# Side-chain substitutions in a minibinder against molybdenum cofactor cytidylyltransferase

A binder for this site on molybdenum cofactor cytidylyltransferase, from the Rhizobium/Agrobacterium group, has to cover a chemically mixed surface. Aromatic rings, prolines, basic side chains and backbone polar groups lie close together, and any polar group that loses its water on binding needs a new partner. All structures and binding effects here are calculated estimates, still to be confirmed by experiment.

Target sequence: MKTIGGLLLAAGRSSRMPEGCHKPLAEFNGVPLVRRSAETMLRSDLRSVTVVTGHRSPEIQMALNGLPVFTTYNKNFAEGMGTSLACGFRHPSLASCDGVLVMLADMPEITEAHIAELLSAFRSGQDALVRGADGEKPGHPVIVPSAICSQMKKLDGDHGGKEALQRREVPVTMINIGKAALKDIDTVQDLLAAGGELCSRGE

Starting binder, 80 residues: MKKYSEELVKLLERLAELLQQFPNFEEEDFYEYVESIDLAELLRAMKILLRQFKEDEEIKETVEKIIEILKKEVEEEEKQ

Backbone model:
């Protein structure tokens, strides 16, 4: 059975949120979003969960306190998502995996059932990249096969994972999980529409 | 790894050797990670790693030895 490690990206800034607000720390039913996302991954059939931190890393680490997750700090977090992907893929916890499921901390509607669909597709496939989609619109999560993980380690702010995958012509399987694949939290309006709450300090 | 005892360094090197069996393992990434964190975080990471490799006896045994040394060294730092 193919083993799949989890990688949760939580390093970016919350530039469009009010001063003092950081969306991975925004709460859904009293639980910070980053913690909620990590818990969903921990309840899934993943060999490990590794969280990439950056902006406000100590607070992100506190939000994850007590969970059996690895954390790794991306000192270059301000230079783009490619650096956070590279940082995460370098983490030793992922070295033994046949694939890596990449999840973004700002997508609260991704469920265990969605992750299970992607895992099943990856395990039945032939080393294809598997990604969540809304119909034909590609989104998240994404399962990266081990054969291209070394390229993910080399990403920087100038090259996103999308460009690297296109150049190698990696087969892509899209799994229709609906709008959850595309729905992220970027503004206060997004947060409230998804049922989240600002932290009491940063409202 | 100059901040660690000679015994701990040897065990971390043994762990790296065992992890070489995996196709995406790079020794340099491992040492960079280990050097970037403090003793308390290394201890926490080793406890999580133990769960990840419960079915590999050589990795499990090596990590258990690392955990025992780290518990002593973390306690000694806290006495200061």

The binder meets the target through the loop running from Phe22 to Glu26 and through helices 2 and 3. Each candidate carries one substitution in the binder and is compared with the parent sequence, meaning the best design so far.

## p.Asp29Gln

The short version for p.Asp29Gln: likely much worse binding. In the parent, Asp29 of helix 2 rests against target Arg90 and forms a salt bridge with target Lys153. Glutamine is longer and neutral, and the candidate has no reliably predicted binding mode. Lost charge pairing may contribute, but without new contacts to inspect, the cause stays open. The starting binder remains the parent.

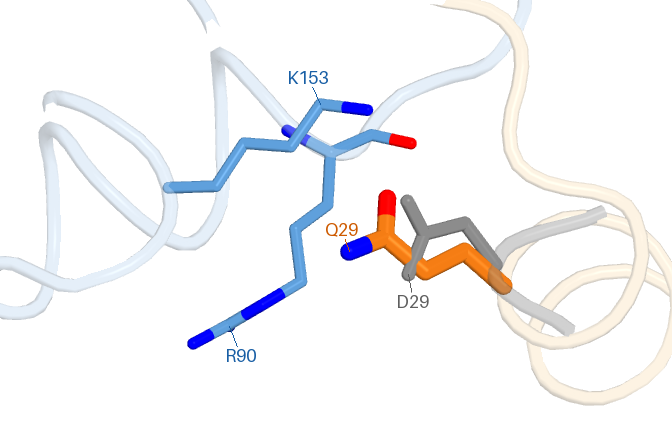
The p.Asp29Gln candidate laid onto the parent's pose near target Arg90 and Lys153, with the old side chain gray, the new one orange and target residues blue. Only one of the repeated predictions is pictured each time, with dashes for its possible hydrogen bonds; the description keeps to bonds found in a majority of the models.

## p.Glu26Arg

The p.Glu26Arg variant's predicted affinity for the target drops sharply. Glu26, in the binder's loop, also forms a salt bridge with target Lys153. Arginine reverses the charge, and no dependable pose emerges. A reasonable inference is that attraction to the lysine has become repulsion. Glu26 stays.

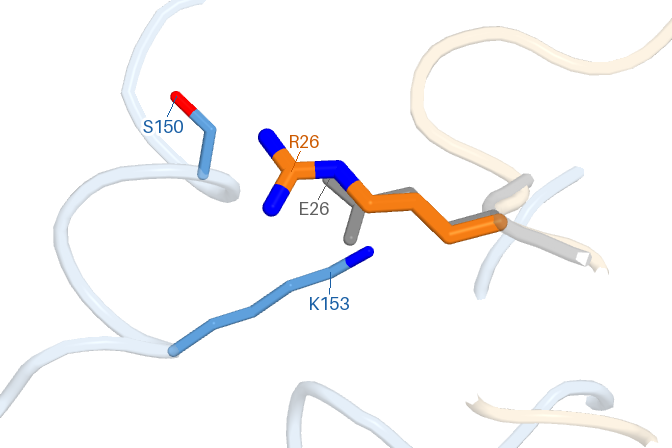
The p.Glu26Arg candidate superposed on the parent's pose, beside target Ser150 and Lys153.

## p.Glu32Asp

Once p.Glu32Asp is made, the binder is expected to grip the target more tightly than the parent does. Position 32 is in helix 2, and neither residue makes a lasting contact with the target. The substitution keeps the negative charge and shortens the side chain by one methylene. The contacts do not explain the gain, but it is carried forward into the new parent.

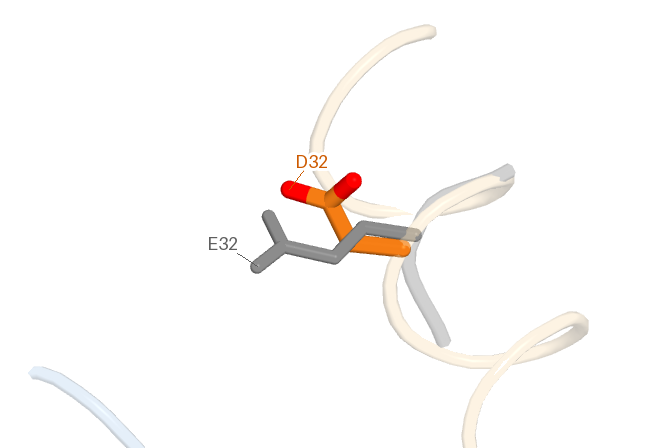
The p.Glu32Asp substitution, with no target residue close enough to draw.

## p.Phe25Met

Swap in p.Phe25Met and the design ends up a far weaker binder in the prediction. Phe25 lies in the loop and leans on target Ala95. Methionine is also hydrophobic, yet this candidate cannot be placed on the target with confidence. The flat, rigid ring may provide a packing surface, or support the loop's shape, in a way that a flexible chain cannot. Phe25 is retained.

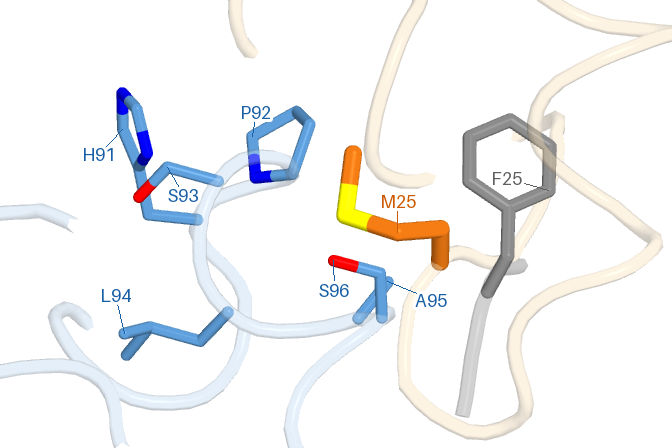
The p.Phe25Met candidate overlaid on the parent's pose, next to the target stretch from His91 to Ser96.

## p.Ala45Glu

Binding-wise, the p.Ala45Glu variant is predicted to be greatly improved. Ala45, in helix 3, touches only target Phe70. Glutamate keeps that contact and adds hydrogen bonds to the backbone of target Thr71 and to target His91. Its methylenes can lie against the ring while its carboxylate reaches polar groups that alanine cannot, which probably accounts for the gain.

Elsewhere, binder Gln52 picks up packing with target Ser93, and binder Asn24 loses it with target Ala95. The parent sequence now carries p.Glu32Asp/p.Ala45Glu.

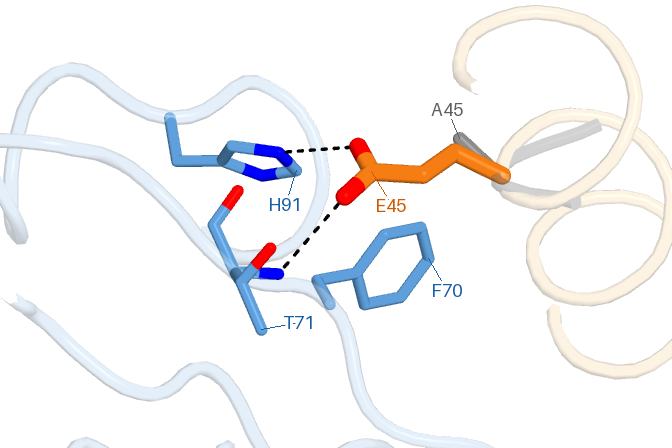
The p.Ala45Glu substitution among target Phe70, Thr71 and His91.

## p.Phe22Asn

The p.Phe22Asn variant probably binds the target much worse. Phe22, in the loop, covers target Ala95 and Ser96, and asparagine still reaches both. Touching the same residues does not guarantee the same interaction: a small polar amide buries less nonpolar surface and costs more to strip of water, which may explain the loss. The parent is unchanged.

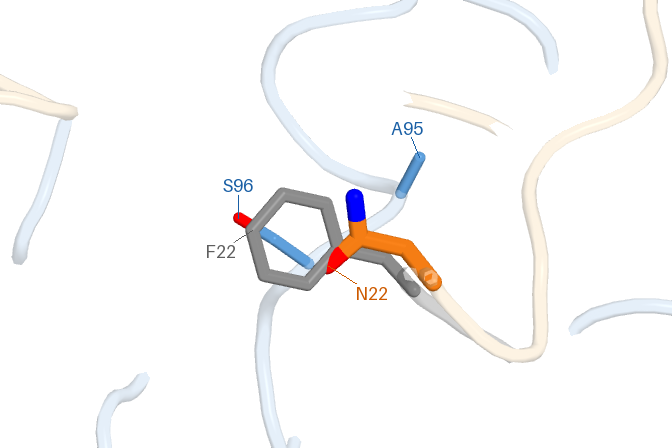
The p.Phe22Asn substitution beside target Ala95 and Ser96.

## p.Asp29Phe

The short version for p.Asp29Phe: likely no change in binding. The helix 2 aspartate's salt bridge to target Lys153 disappears, and the phenylalanine ring lies against both Arg90 and Lys153 of the target. Those basic residues have long aliphatic stems and cationic tips, both of which can suit an aromatic face.

A negative charge is therefore dispensable here, at least in this parent. Ring packing may replace the salt bridge, whereas glutamine, tried in the starting binder, offers neither. With no net gain, Asp29 stays.

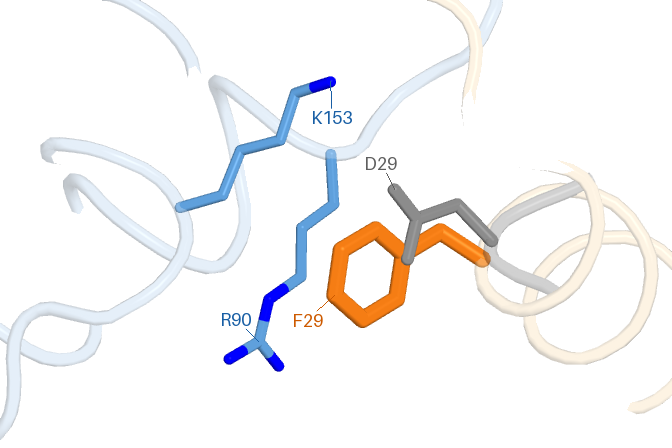
The p.Asp29Phe substitution with target Arg90 and Lys153.

## p.Glu45Phe

The p.Glu45Phe variant's computed affinity for the target falls steeply. The ring spreads from helix 3 over target Phe70, His91, Pro92 and Ser93, but the glutamate's hydrogen bonds to Thr71 and His91 are gone.

The surrounding interface also shifts. Binder Tyr33 gains a hydrogen bond to target His91, and binder Asn24 regains contact with target Ala95 while losing its bond to the Ser146 backbone. Binder Ile48 and Gln52 lose packing with target Pro68 and Ser93, respectively. Broader nonpolar contact apparently cannot make up for the missing polar bonds and the rearrangement. Glu45 is kept.

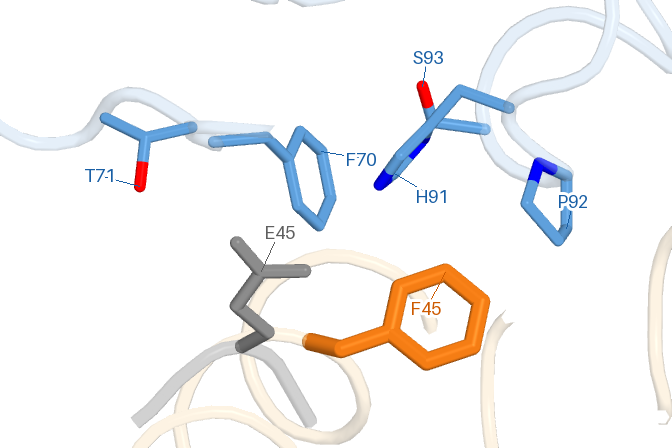
The p.Glu45Phe substitution with target Phe70, Thr71, His91, Pro92 and Ser93.

## p.Phe22Val

Once p.Phe22Val is made, the binder is predicted to hold the target far more loosely than the parent does. Like phenylalanine, valine contacts target Ala95 and Ser96 from the loop. Since this nonpolar replacement fares badly, as asparagine does, polarity alone cannot explain the pattern. Both are smaller than phenylalanine, suggesting that the ring's size and shape matter. The parent keeps Phe22.

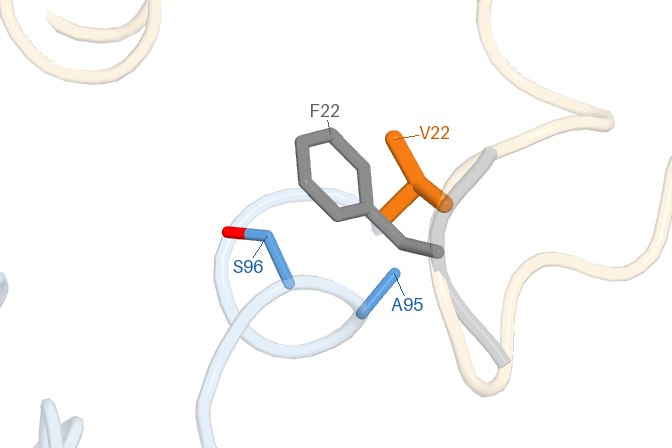
The p.Phe22Val substitution next to target Ala95 and Ser96.

## p.Asn24Phe

Swap in p.Asn24Phe and the modelled binding becomes much weaker. In the parent's loop, Asn24 hydrogen-bonds to the backbone of target Ser146, and its own backbone bonds to target Lys153. Phenylalanine preserves the Lys153 bond and touches target Leu94, Ala95, Ser146, Cys149 and Lys153, but gives up the Ser146 bond. Binder Gln52 also loses packing with target Ser93.

The ring may be covering a backbone group that it cannot satisfy, or straining a loop that suits asparagine. The substitution is not adopted.

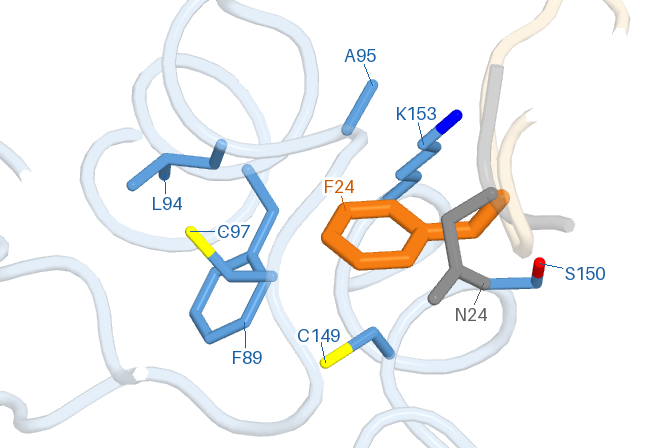
The p.Asn24Phe substitution amid target Phe89, Leu94, Ala95, Cys97, Cys149, Ser150 and Lys153.

## p.Leu49Phe

Binding-wise, the p.Leu49Phe variant is improved, according to the prediction. Leu49 of helix 3 contacts only target Phe70, whereas phenylalanine extends to target Pro92 and Ser93 as well. Binder Gln52 gives up its packing with Ser93.

Aromatic rings pack well against both proline and other aromatics, and here the extra coverage costs no hydrogen bond, unlike at positions 24 and 45. That plausibly explains the benefit. The parent sequence becomes p.Glu32Asp/p.Ala45Glu/p.Leu49Phe.

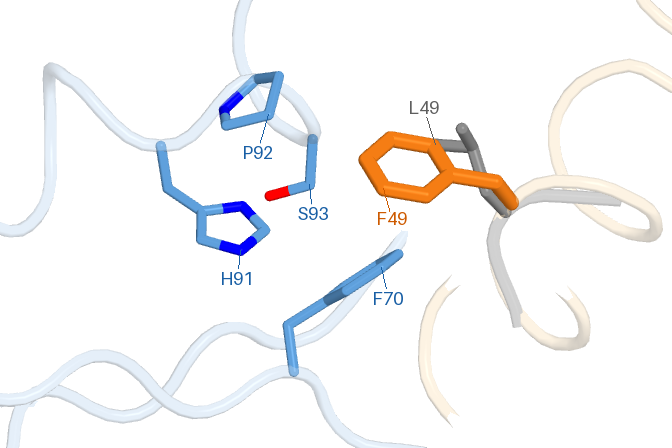
The p.Leu49Phe substitution with target Phe70, His91, Pro92 and Ser93.

## p.Glu45Leu

The p.Glu45Leu variant probably binds the target far worse. The parent's glutamate packs against target Phe70 and bonds to Thr71 and His91, while the leucine candidate yields no trustworthy pose. Leucine is similar in size but cannot hydrogen-bond through its side chain, which points to the carboxylate as the useful feature of this helix 3 position. Glu45 remains.

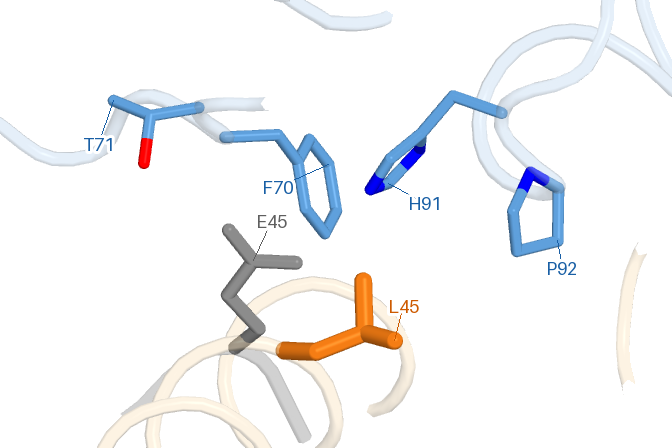
The p.Glu45Leu candidate placed on the parent's pose, near target Phe70, Thr71, His91 and Pro92.

## p.Leu43Tyr

The short version for p.Leu43Tyr: binding is likely unchanged. Although position 43 belongs to helix 3, neither leucine nor tyrosine engages the target consistently. The larger ring and its hydroxyl seem to be accommodated without finding a partner across the interface. The parent keeps Leu43.

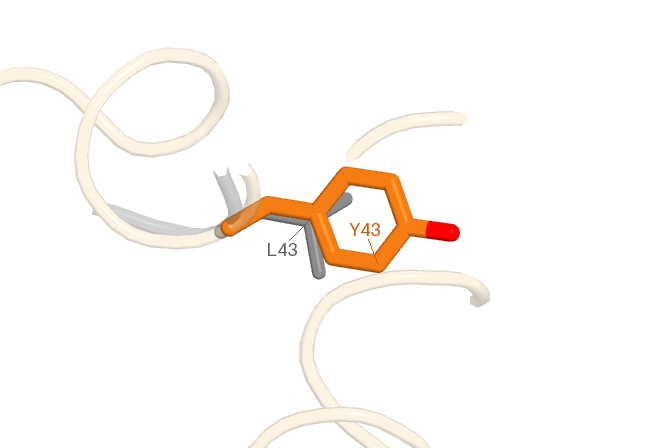
The p.Leu43Tyr substitution, too far from the target for any of its residues to be drawn.

## p.Lys2Glu

The p.Lys2Glu variant's predicted affinity for the target is maintained. Position 2 lies in the loop at the binder's N-terminus and has no persistent target contact with either charge. In contrast to position 26, this charge reversal breaks no salt bridge with the target, which presumably makes it harmless. It is not carried forward.

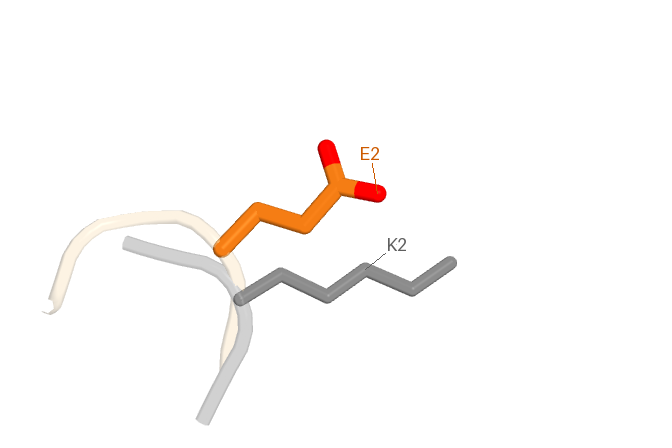
The p.Lys2Glu substitution, with no target residue within drawing range.

## p.Leu70Ala

Once p.Leu70Ala is made, the binder is expected to grip the target about as tightly as the parent does. Binder position 70 is in helix 4 and makes no stable target contact before or after. Trimming a leucine could affect the binder's own stability, a question this result does not settle. Leu70 stays.

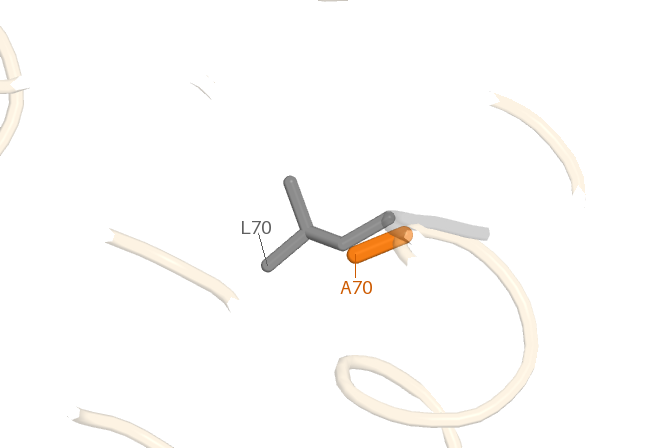
The binder's p.Leu70Ala substitution, with no target residue near enough to show.

## p.Glu41Gln

Swap in p.Glu41Gln and the candidate is predicted to bind much like the parent. Glu41, in helix 3, only grazes target Thr71. Glutamine, whose amide can both donate and accept, hydrogen-bonds to that threonine's backbone and side chain, and binder Asn24 regains contact with target Ala95.

However, binder Arg44 loses its bond to the target Val69 backbone, and binder Glu45 loses its bond to target His91. The gains and losses appear to cancel, and the parent stands.

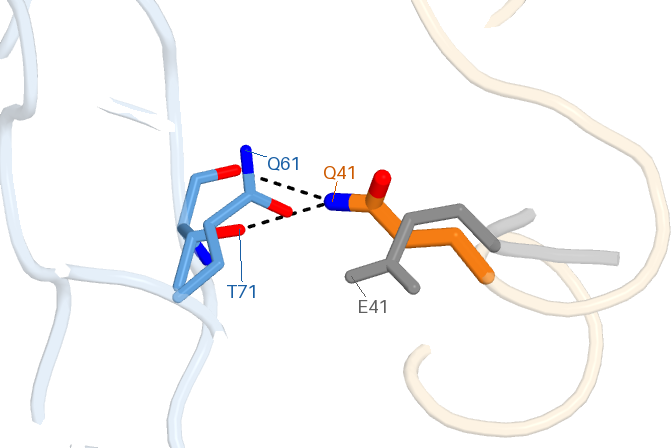
The p.Glu41Gln substitution near target Gln61 and Thr71.

## p.Glu45Met

Binding-wise, the p.Glu45Met variant is predicted to be severely impaired. Methionine is unbranched and flexible like glutamate, but its thioether is a poor stand-in for the carboxylate that bonds to target Thr71 and His91. No convincing pose is found. Alanine, phenylalanine, leucine and methionine all fall well short of glutamate at this helix 3 position despite their different sizes, supporting the inference that hydrogen bonding is decisive. Glu45 is retained.

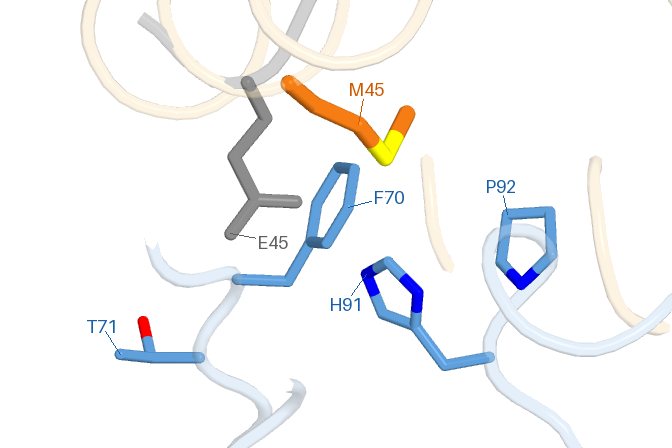
The p.Glu45Met candidate laid over the parent's pose, with target Phe70, Thr71, His91 and Pro92.

## p.Ile48Ala

The p.Ile48Ala variant probably binds the target worse. From helix 3, Ile48 spans target Pro68, Val69 and Phe70, while alanine reaches only Phe70. Binder Arg44 also loses its bond to the Val69 backbone, although binder Asn24 regains contact with target Ala95. The isoleucine's bulk seems to cover this nonpolar stretch and may help position Arg44. The parent keeps Ile48.

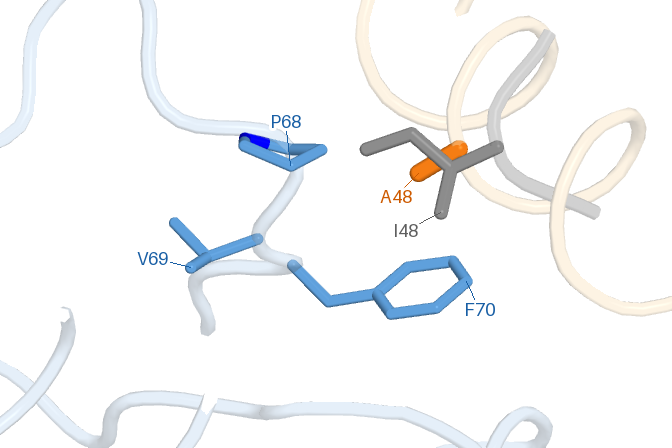
The p.Ile48Ala substitution against target Pro68, Val69 and Phe70.

## The final design and what the target favors

The best design carries p.Glu32Asp/p.Ala45Glu/p.Leu49Phe. It is predicted to bind far better than the starting binder, with a confidently modelled interface.

Final sequence: MKKYSEELVKLLERLAELLQQFPNFEEEDFYDYVESIDLAELLREMKIFLRQFKEDEEIKETVEKIIEILKKEVEEEEKQ

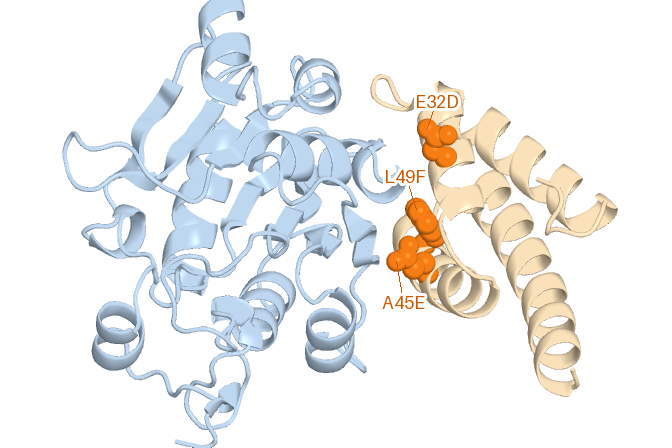
The final complex, with the target pale blue, the binder pale orange and the side chains that differ from the start as orange spheres.

On helix 3, the predictions favor a glutamate at binder position 45, bonding to target Thr71 and His91, with hydrophobic bulk nearby: Ile48 over target Pro68 to Phe70, and an aromatic ring at 49 reaching Phe70, Pro92 and Ser93.

In the binder's loop, they favor phenylalanines at 22 and 25 against target Ala95, a small hydrogen-bonding residue at 24 for the Ser146 backbone, and an acid at 26 for Lys153. In helix 2, position 29 accepts aspartate or phenylalanine beside target Arg90 and Lys153, and aspartate is preferred at 32 for reasons the contacts do not reveal. Binder Phe30, Tyr33, Arg44, Gln52 and Phe53 also contact the target, but their preferences are untested. The substitutions tried at 2, 41, 43 and 70 make little difference.

The predictions argue against replacing the loop's rings with smaller or more flexible side chains, trimming Ile48, or placing glutamine at 29 or a positive charge at 26. They also disfavor trading the hydrogen bonds at 24 or 45 for hydrophobic bulk, even when the new side chain touches more of the target.